User: The target is phosphoenolpyruvate--glycerone phosphotransferase from Bacillota.

Target sequence: MIGLVIVSHSPKIAEGIVELCYEMVDEEIKIIPAGGTKDGRIGTDPIRIKEAIEKVYDEDGVGIIVDIGSSLMNAELAIELLEEKVRKKVIILDTPIVEGSISVAVQAYISNNMEDVLKAAEEARTTKKLQEQP

Starting nanobody, numbered sequentially along the chain: QVQLQESGGGLVQAGGSLRLSCAASGTISKAYQMGWYRQAPGKEREFVATITSPGITDYADSVKGRFTISRDNAKNTVYLQMNSLKPEDTAVYYCAVGRVSLYFTESEVDYWGQGTQVTVSS

The predicted pose of the binder on its target:
Amino acid sequence: MIGLVIVSHSPKIAEGIVELCYEMVDEEIKIIPAGGTKDGRIGTDPIRIKEAIEKVYDEDGVGIIVDIGSSLMNAELAIELLEEKVRKKVIILDTPIVEGSISVAVQAYISNNMEDVLKAAEEARTTKKLQEQP
Amino acid sequence: QVQLQESGGGLVQAGGSLRLSCAASGTISKAYQMGWYRQAPGKEREFVATITSPGITDYADSVKGRFTISRDNAKNTVYLQMNSLKPEDTAVYYCAVGRVSLYFTESEVDYWGQGTQVTVSS
């Protein structure tokens, strides 16, 4: 089954988003937080992200969701550190970290199909919380 | 509130096997992992193994290949199958429950069991 890695500068934010995702999906899907530095401070660490990817990886692939700033760069570095076999099946999903993670988790659980997961990520990214002005 | 009850400890000869159980009372979030720590006399408490709801496992290097962790989500129970036991495995084994994280460190343990004694004689 497609696994998910949630990356945030705050380890508490990443953990909380995993908790929200599990309110919507069953326990078979692997969702793991990779926020903070090794010593638990605010930041991101490409080695921690790489290890999280490896912990959730199987043949169906891994989606990564990031928050802001250097989280994207560190996720990209983590992917470069993976063996080629794994790297080919890892995608960073361009989606808001809260609502996108929930939408992606539901889609991964229901269909286990990365094309569908990418569509869910895009829909979450373009969905407005407020109705647009004319 | 979660309460943890370990069972299955005891005295065993080196090379033998034991199976530990830890039953959790109350509701455990799917976003929690369950695992084991151990503490030998005069030593610091050390990580043994952990398992998440979907079955992501991790083991201390000293027990890899000998110990197997498993989980029954319906019963909120975690098991530790300990094979090829050595005198160095003698310790109090603690059930531990905490939030899913990349590593299951002591600071991330929210609930501890009372502990069960495992003694491996030579």

Reply: All structures and binding effects here are computed estimates, untested by experiment.

User: Is the S53G+P54A+L102Q variant an improvement over the starting design?

Reply: Yes, a predicted improvement, and it becomes the incumbent. In CDR2, Gly53 only grazes the target's Glu27, where serine packed. Ala54 gives up proline's contact with target Ile29 but gains a backbone-to-backbone hydrogen bond with Glu27, plausibly because alanine has the amide hydrogen that proline lacks. In CDR3, Leu102 lay against target Arg48, Ala52 and Lys55; Gln102 lies against Ala34 and Arg48 and hydrogen-bonds to the Arg48 backbone. The binder's Ser101 also meets target Glu15, while its Arg99 loses a salt bridge there. No single replacement can be credited.

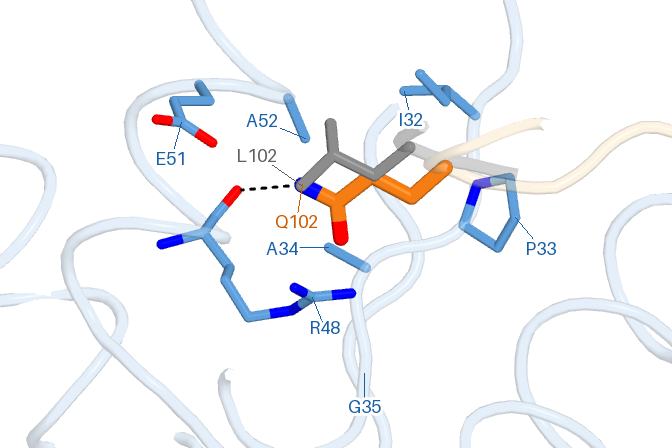
L102Q near target Ala34, Arg48 and Ala52, with the old side chain gray, the new one orange and target residues blue. Each close-up shows one of several predicted models, with close polar atoms joined by dashes; the text counts only contacts that most of the models share.

User: Does A54P+V100P+Q102L weaken or strengthen the association?

Reply: It weakens it greatly in the prediction, leaving no reliable binding pose. Proline at 54 would remove the amide hydrogen available to the target's Glu27. The binder's Val100 lightly touches target Val18 and Pro33, and proline there could distort CDR3. Leucine at 102 cannot make glutamine's side-chain hydrogen bond. This step doesn't separate those possible costs.

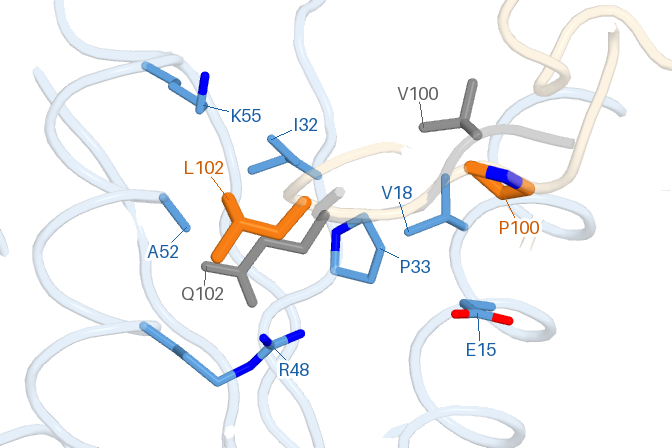
Q102L and V100P near target Val18, Pro33, Arg48 and Lys55.

User: Should I56Q be avoided?

Reply: Yes, predicted binding drops sharply, and the complex is no longer modelled with confidence. The binder's Ile56, in CDR2, rests against the target's Lys30 and Lys55. Lysines have long hydrocarbon stems beneath their charged tips, and these probably suit a branched, nonpolar neighbor better than a polar amide.

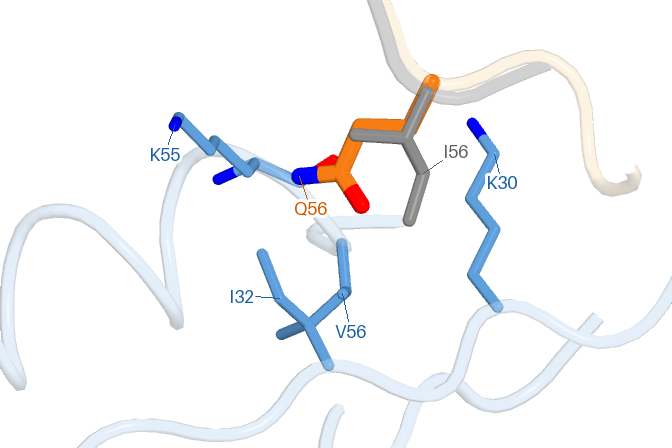
I56Q overlaid on the incumbent's pose, near target Lys30, Ile32, Lys55 and Val56.

User: Is A31Q+V100Y+Q102W something I'd regret ordering, binding-wise?

Reply: Probably; predicted binding gets much worse, with no dependable pose. The binder's Ala31, in CDR1, sits against the target helix at Glu19 and Tyr22, Val100 is close to target Pro33, and Gln102 fits beside target Ala34 and Arg48. All three replacements add bulk, so crowding is a reasonable guess, though none can be singled out.

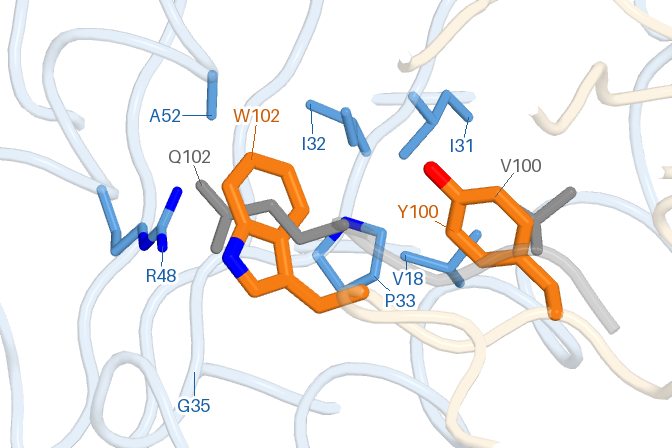
Q102W and V100Y near target Val18, Pro33, Arg48 and Ala52.

User: If D58K were made, would you call the result a stronger or weaker binder?

Reply: Much weaker, as modelled, with no convincing placement on the target. The binder's Asp58, in CDR2, forms a salt bridge with the target's Lys55. Lysine would turn that attraction into repulsion between two positive charges, which likely explains the loss.

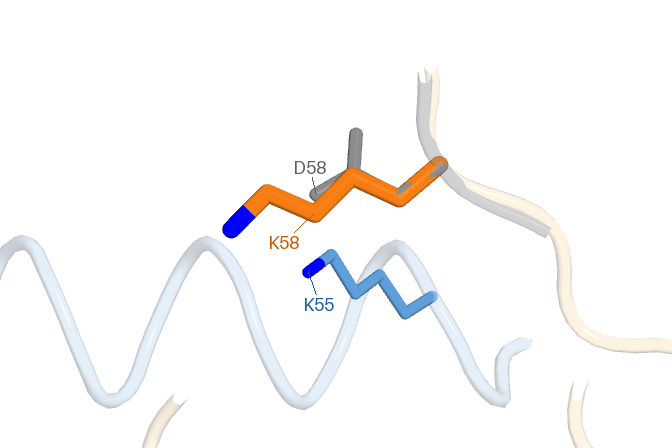
D58K overlaid on the incumbent's pose, beside target Lys55.

User: Describe the change in predicted affinity resulting from Q102L alone.

Reply: Predicted affinity holds about steady, so the incumbent keeps Gln102. Leucine loses the hydrogen bond to the target's Arg48 backbone and the contact with Ala34, but packs on Ala52 and Lys55, apparently an even trade. The binder's Ser101 also leaves target Glu15. This suggests that the first step's gain owes more to the CDR2 pair, and that the second step's loss involves one or both prolines.

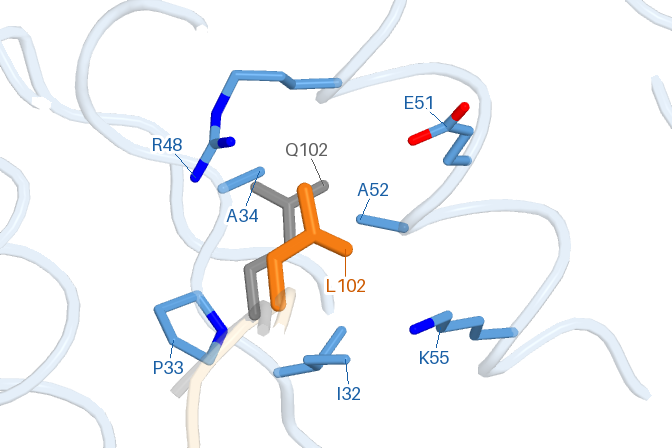
Q102L near target Ala34, Arg48, Ala52 and Lys55.

User: Is the E108L variant an improvement over the incumbent?

Reply: No, it's a large predicted step backward, without a trustworthy pose. The binder's Glu108, in CDR3, sits near the target's Glu15, so removing its negative charge might seem helpful, and the contacts don't explain the result. Perhaps a nonpolar side chain is poorly suited to this charged spot, or it changes how the loop folds.

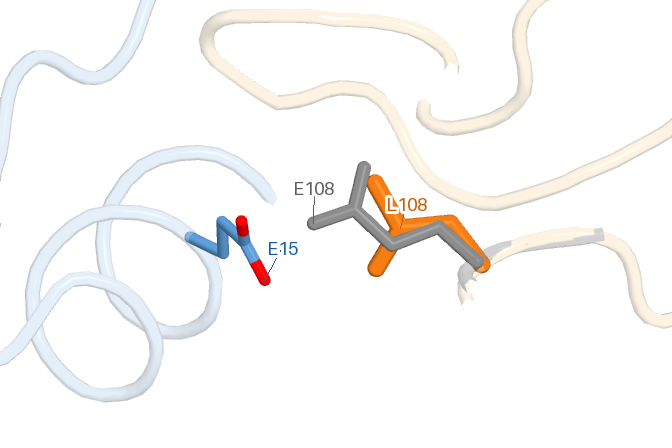
E108L overlaid on the incumbent's pose, beside target Glu15.

User: Does Y103R weaken or strengthen the association?

Reply: Neither, by prediction, and Tyr103 stays. This CDR3 tyrosine packs on the target's Arg48 and hydrogen-bonds to its Glu51. Arginine makes a salt bridge with Glu51 but brings a positive charge close to Arg48, and the two effects may cancel. Meanwhile, a backbone hydrogen bond to target Lys55 is lost at the binder's Gln102 and gained at its Thr57.

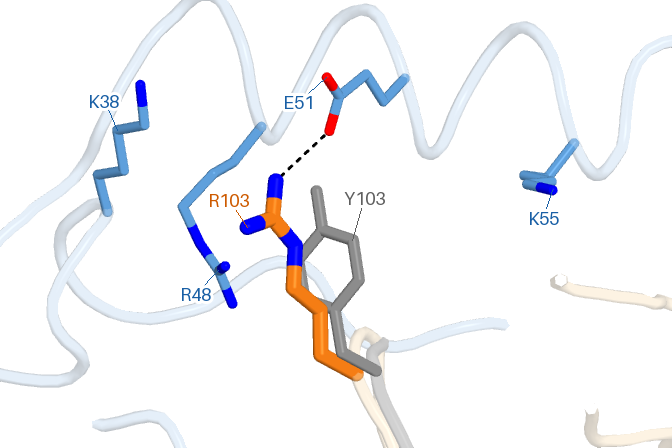
Y103R near target Arg48, Glu51 and Lys55.

User: Should S101K be avoided?

Reply: Not necessarily; it's predicted to be neutral, and it isn't carried forward. The binder's Ser101, in CDR3, already touches the target's Glu15. Lysine keeps that contact and adds a salt bridge, yet brings no clear gain. The attraction may only repay the cost of immobilizing a flexible side chain and displacing water.

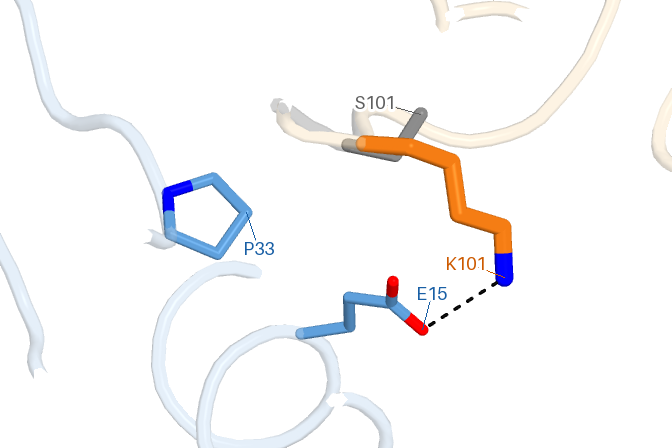
S101K near target Glu15 and Pro33.

User: Is G53P something I'd regret ordering?

Reply: Probably; predicted binding gets far worse, and no firm pose emerges. The binder's Gly53 has only a glancing contact with the target's Glu27, so lost packing is an unlikely cause. Proline restricts the backbone and may keep neighboring Ala54 from making its hydrogen bond to Glu27.

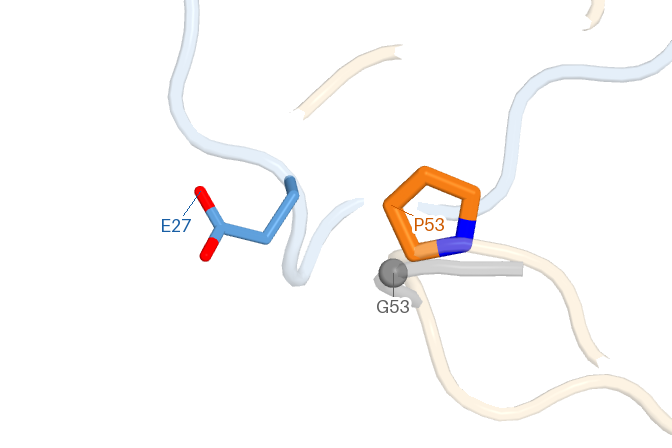
G53P overlaid on the incumbent's pose, beside target Glu27.

User: With K30N, would you call the result a stronger or weaker binder?

Reply: Neither; it's modelled as comparable, so the incumbent stands. The binder's Lys30, in CDR1, hydrogen-bonds to the backbone of target Tyr22 and Val25. The shorter asparagine gives up those bonds but forms one with target Glu27, and both side chains pack on Tyr22 and Glu27. The site seems to accept either kind of hydrogen-bond donor.

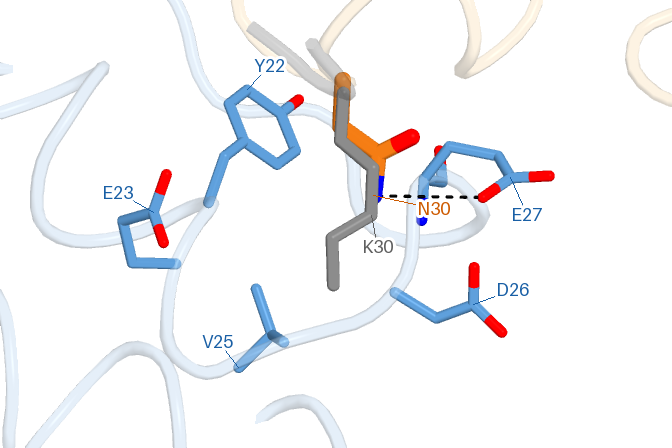
K30N near target Tyr22, Val25, Asp26 and Glu27.

User: Describe the change in predicted affinity resulting from Q102D.

Reply: Predicted affinity falls steeply, with no credible pose. Aspartate might look like a partner for the target's Arg48, but the binder's Gln102 hydrogen-bonds to that residue's backbone, and a carboxylate cannot donate such a bond. Leucine manages without it too, so the likelier problem is a short, charged group in a partly enclosed site near target Glu51.

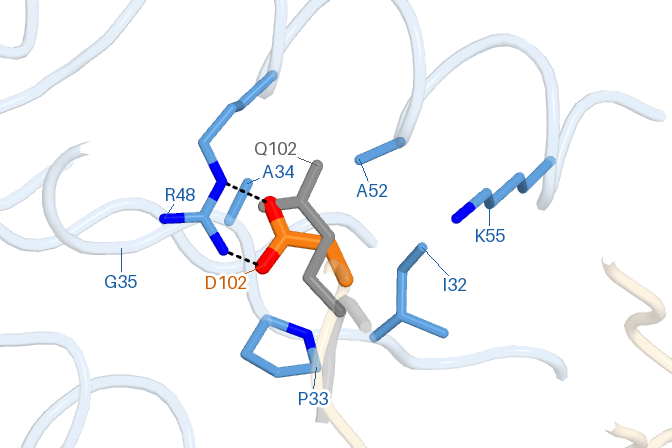
Q102D near target Ala34, Arg48, Ala52 and Lys55.

User: Is the Q102P variant an improvement over the incumbent?

Reply: No, it's a big step backward in the prediction, and the binding pose becomes uncertain. At binder position 102, both glutamine and leucine reach the target's Arg48 and make a backbone hydrogen bond to its Lys55. Proline has less reach and may bend CDR3 out of that arrangement.

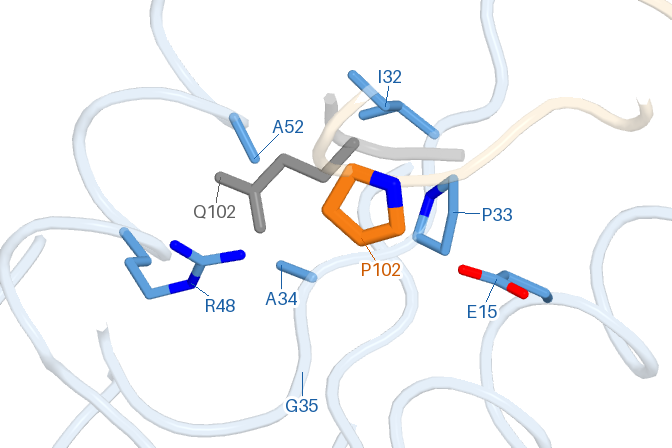
Q102P overlaid on the incumbent's pose, near target Pro33, Ala34, Arg48 and Ala52.

User: Does E108K weaken or strengthen the association?

Reply: It strengthens the predicted association greatly, and this variant becomes the incumbent. The binder's Glu108 put a negative charge near the target's Glu15, whereas Lys108 forms a salt bridge with it. Since leucine also removes the repulsion but fares badly, the benefit probably depends on supplying a positive partner. Placement seems to matter too, as a bridge to Glu15 from position 101 brings no gain.

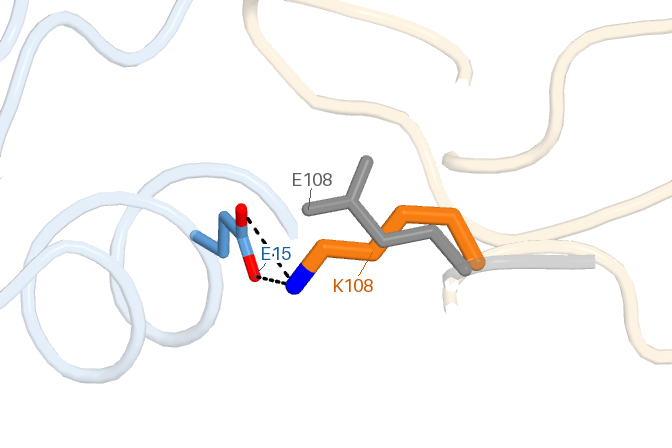
E108K beside target Glu15.

User: Should G53Y+R99N+K108R be avoided?

Reply: Yes, predicted binding drops heavily, and no pose is well supported. Tyrosine puts a large ring where the binder's Gly53 skims the target's Glu27. Asparagine removes the charge of the binder's Arg99, which just brushes target Glu19. Arginine at 108 keeps the positive charge facing target Glu15 but changes its shape. Crowding at 53 is plausible, but the step isolates none of the three.

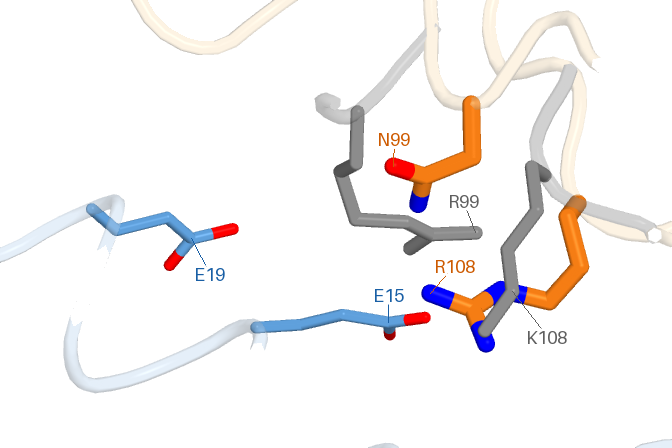
K108R and R99N overlaid on the incumbent's pose, near target Glu15 and Glu19.

User: Is G55P something I'd regret ordering?

Reply: No, it improves predicted binding and joins the incumbent. The binder's Gly55, in CDR2, has no consistent target contact, and Pro55 only grazes the target's Lys30. The binder's Asp58 now packs against target Lys55 as well as forming its salt bridge. With so little direct contact, proline may help by holding the loop in its bound shape.

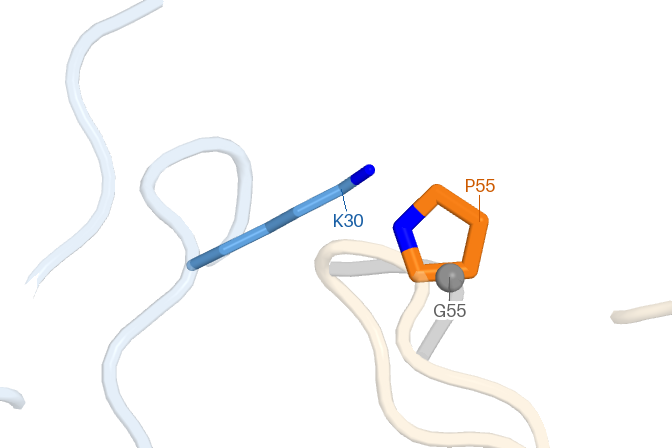
G55P beside target Lys30.

User: Which design is best overall?

Reply: The one carrying S53G+P54A+G55P+L102Q+E108K. It is predicted to bind far better than the start, with a confidently modelled interface.

Its sequence: QVQLQESGGGLVQAGGSLRLSCAASGTISKAYQMGWYRQAPGKEREFVATITGAPITDYADSVKGRFTISRDNAKNTVYLQMNSLKPEDTAVYYCAVGRVSQYFTESKVDYWGQGTQVTVSS

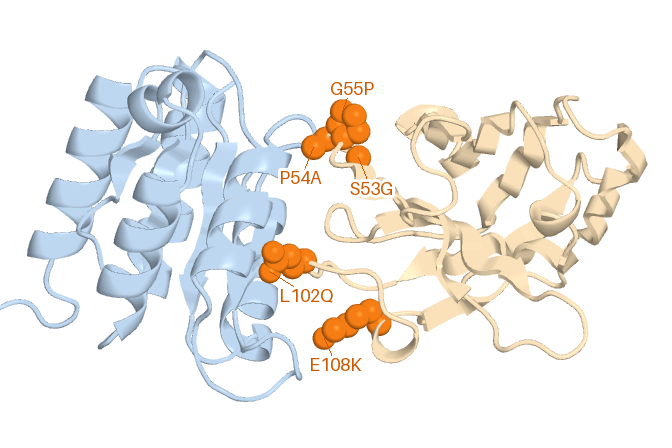
The whole final complex, with the target pale blue, the binder pale orange and side chains that differ from the start as orange spheres.

User: What does this target want from a binder?

Reply: The predictions favor complementary charges around a few close-fitting contacts. Binder position 108 wants lysine opposite the target's Glu15, and 58 wants aspartate opposite its Lys55. Nonpolar Ile56 packs among target Lys30, Ile32, Lys55 and Val56. The target's Glu27 takes a backbone hydrogen bond from binder Ala54, a salt bridge from framework Arg71 and a hydrogen bond from framework Asn73. Within CDR2, the favored arrangement is small residues at 53 and 54, followed by proline at 55.

Binder position 102 suits an uncharged side chain of moderate size, glutamine or leucine, against target Arg48. Position 103 accepts tyrosine or arginine toward target Glu51, and 30 accepts lysine or asparagine beside target Tyr22. Ala31 and Val100 add compact packing, though neither is changed on its own.

The predictions argue against proline at 53 or 102, glutamine at 56, lysine at 58, aspartate at 102 and leucine or glutamate at 108, and against enlarging several interface side chains at once.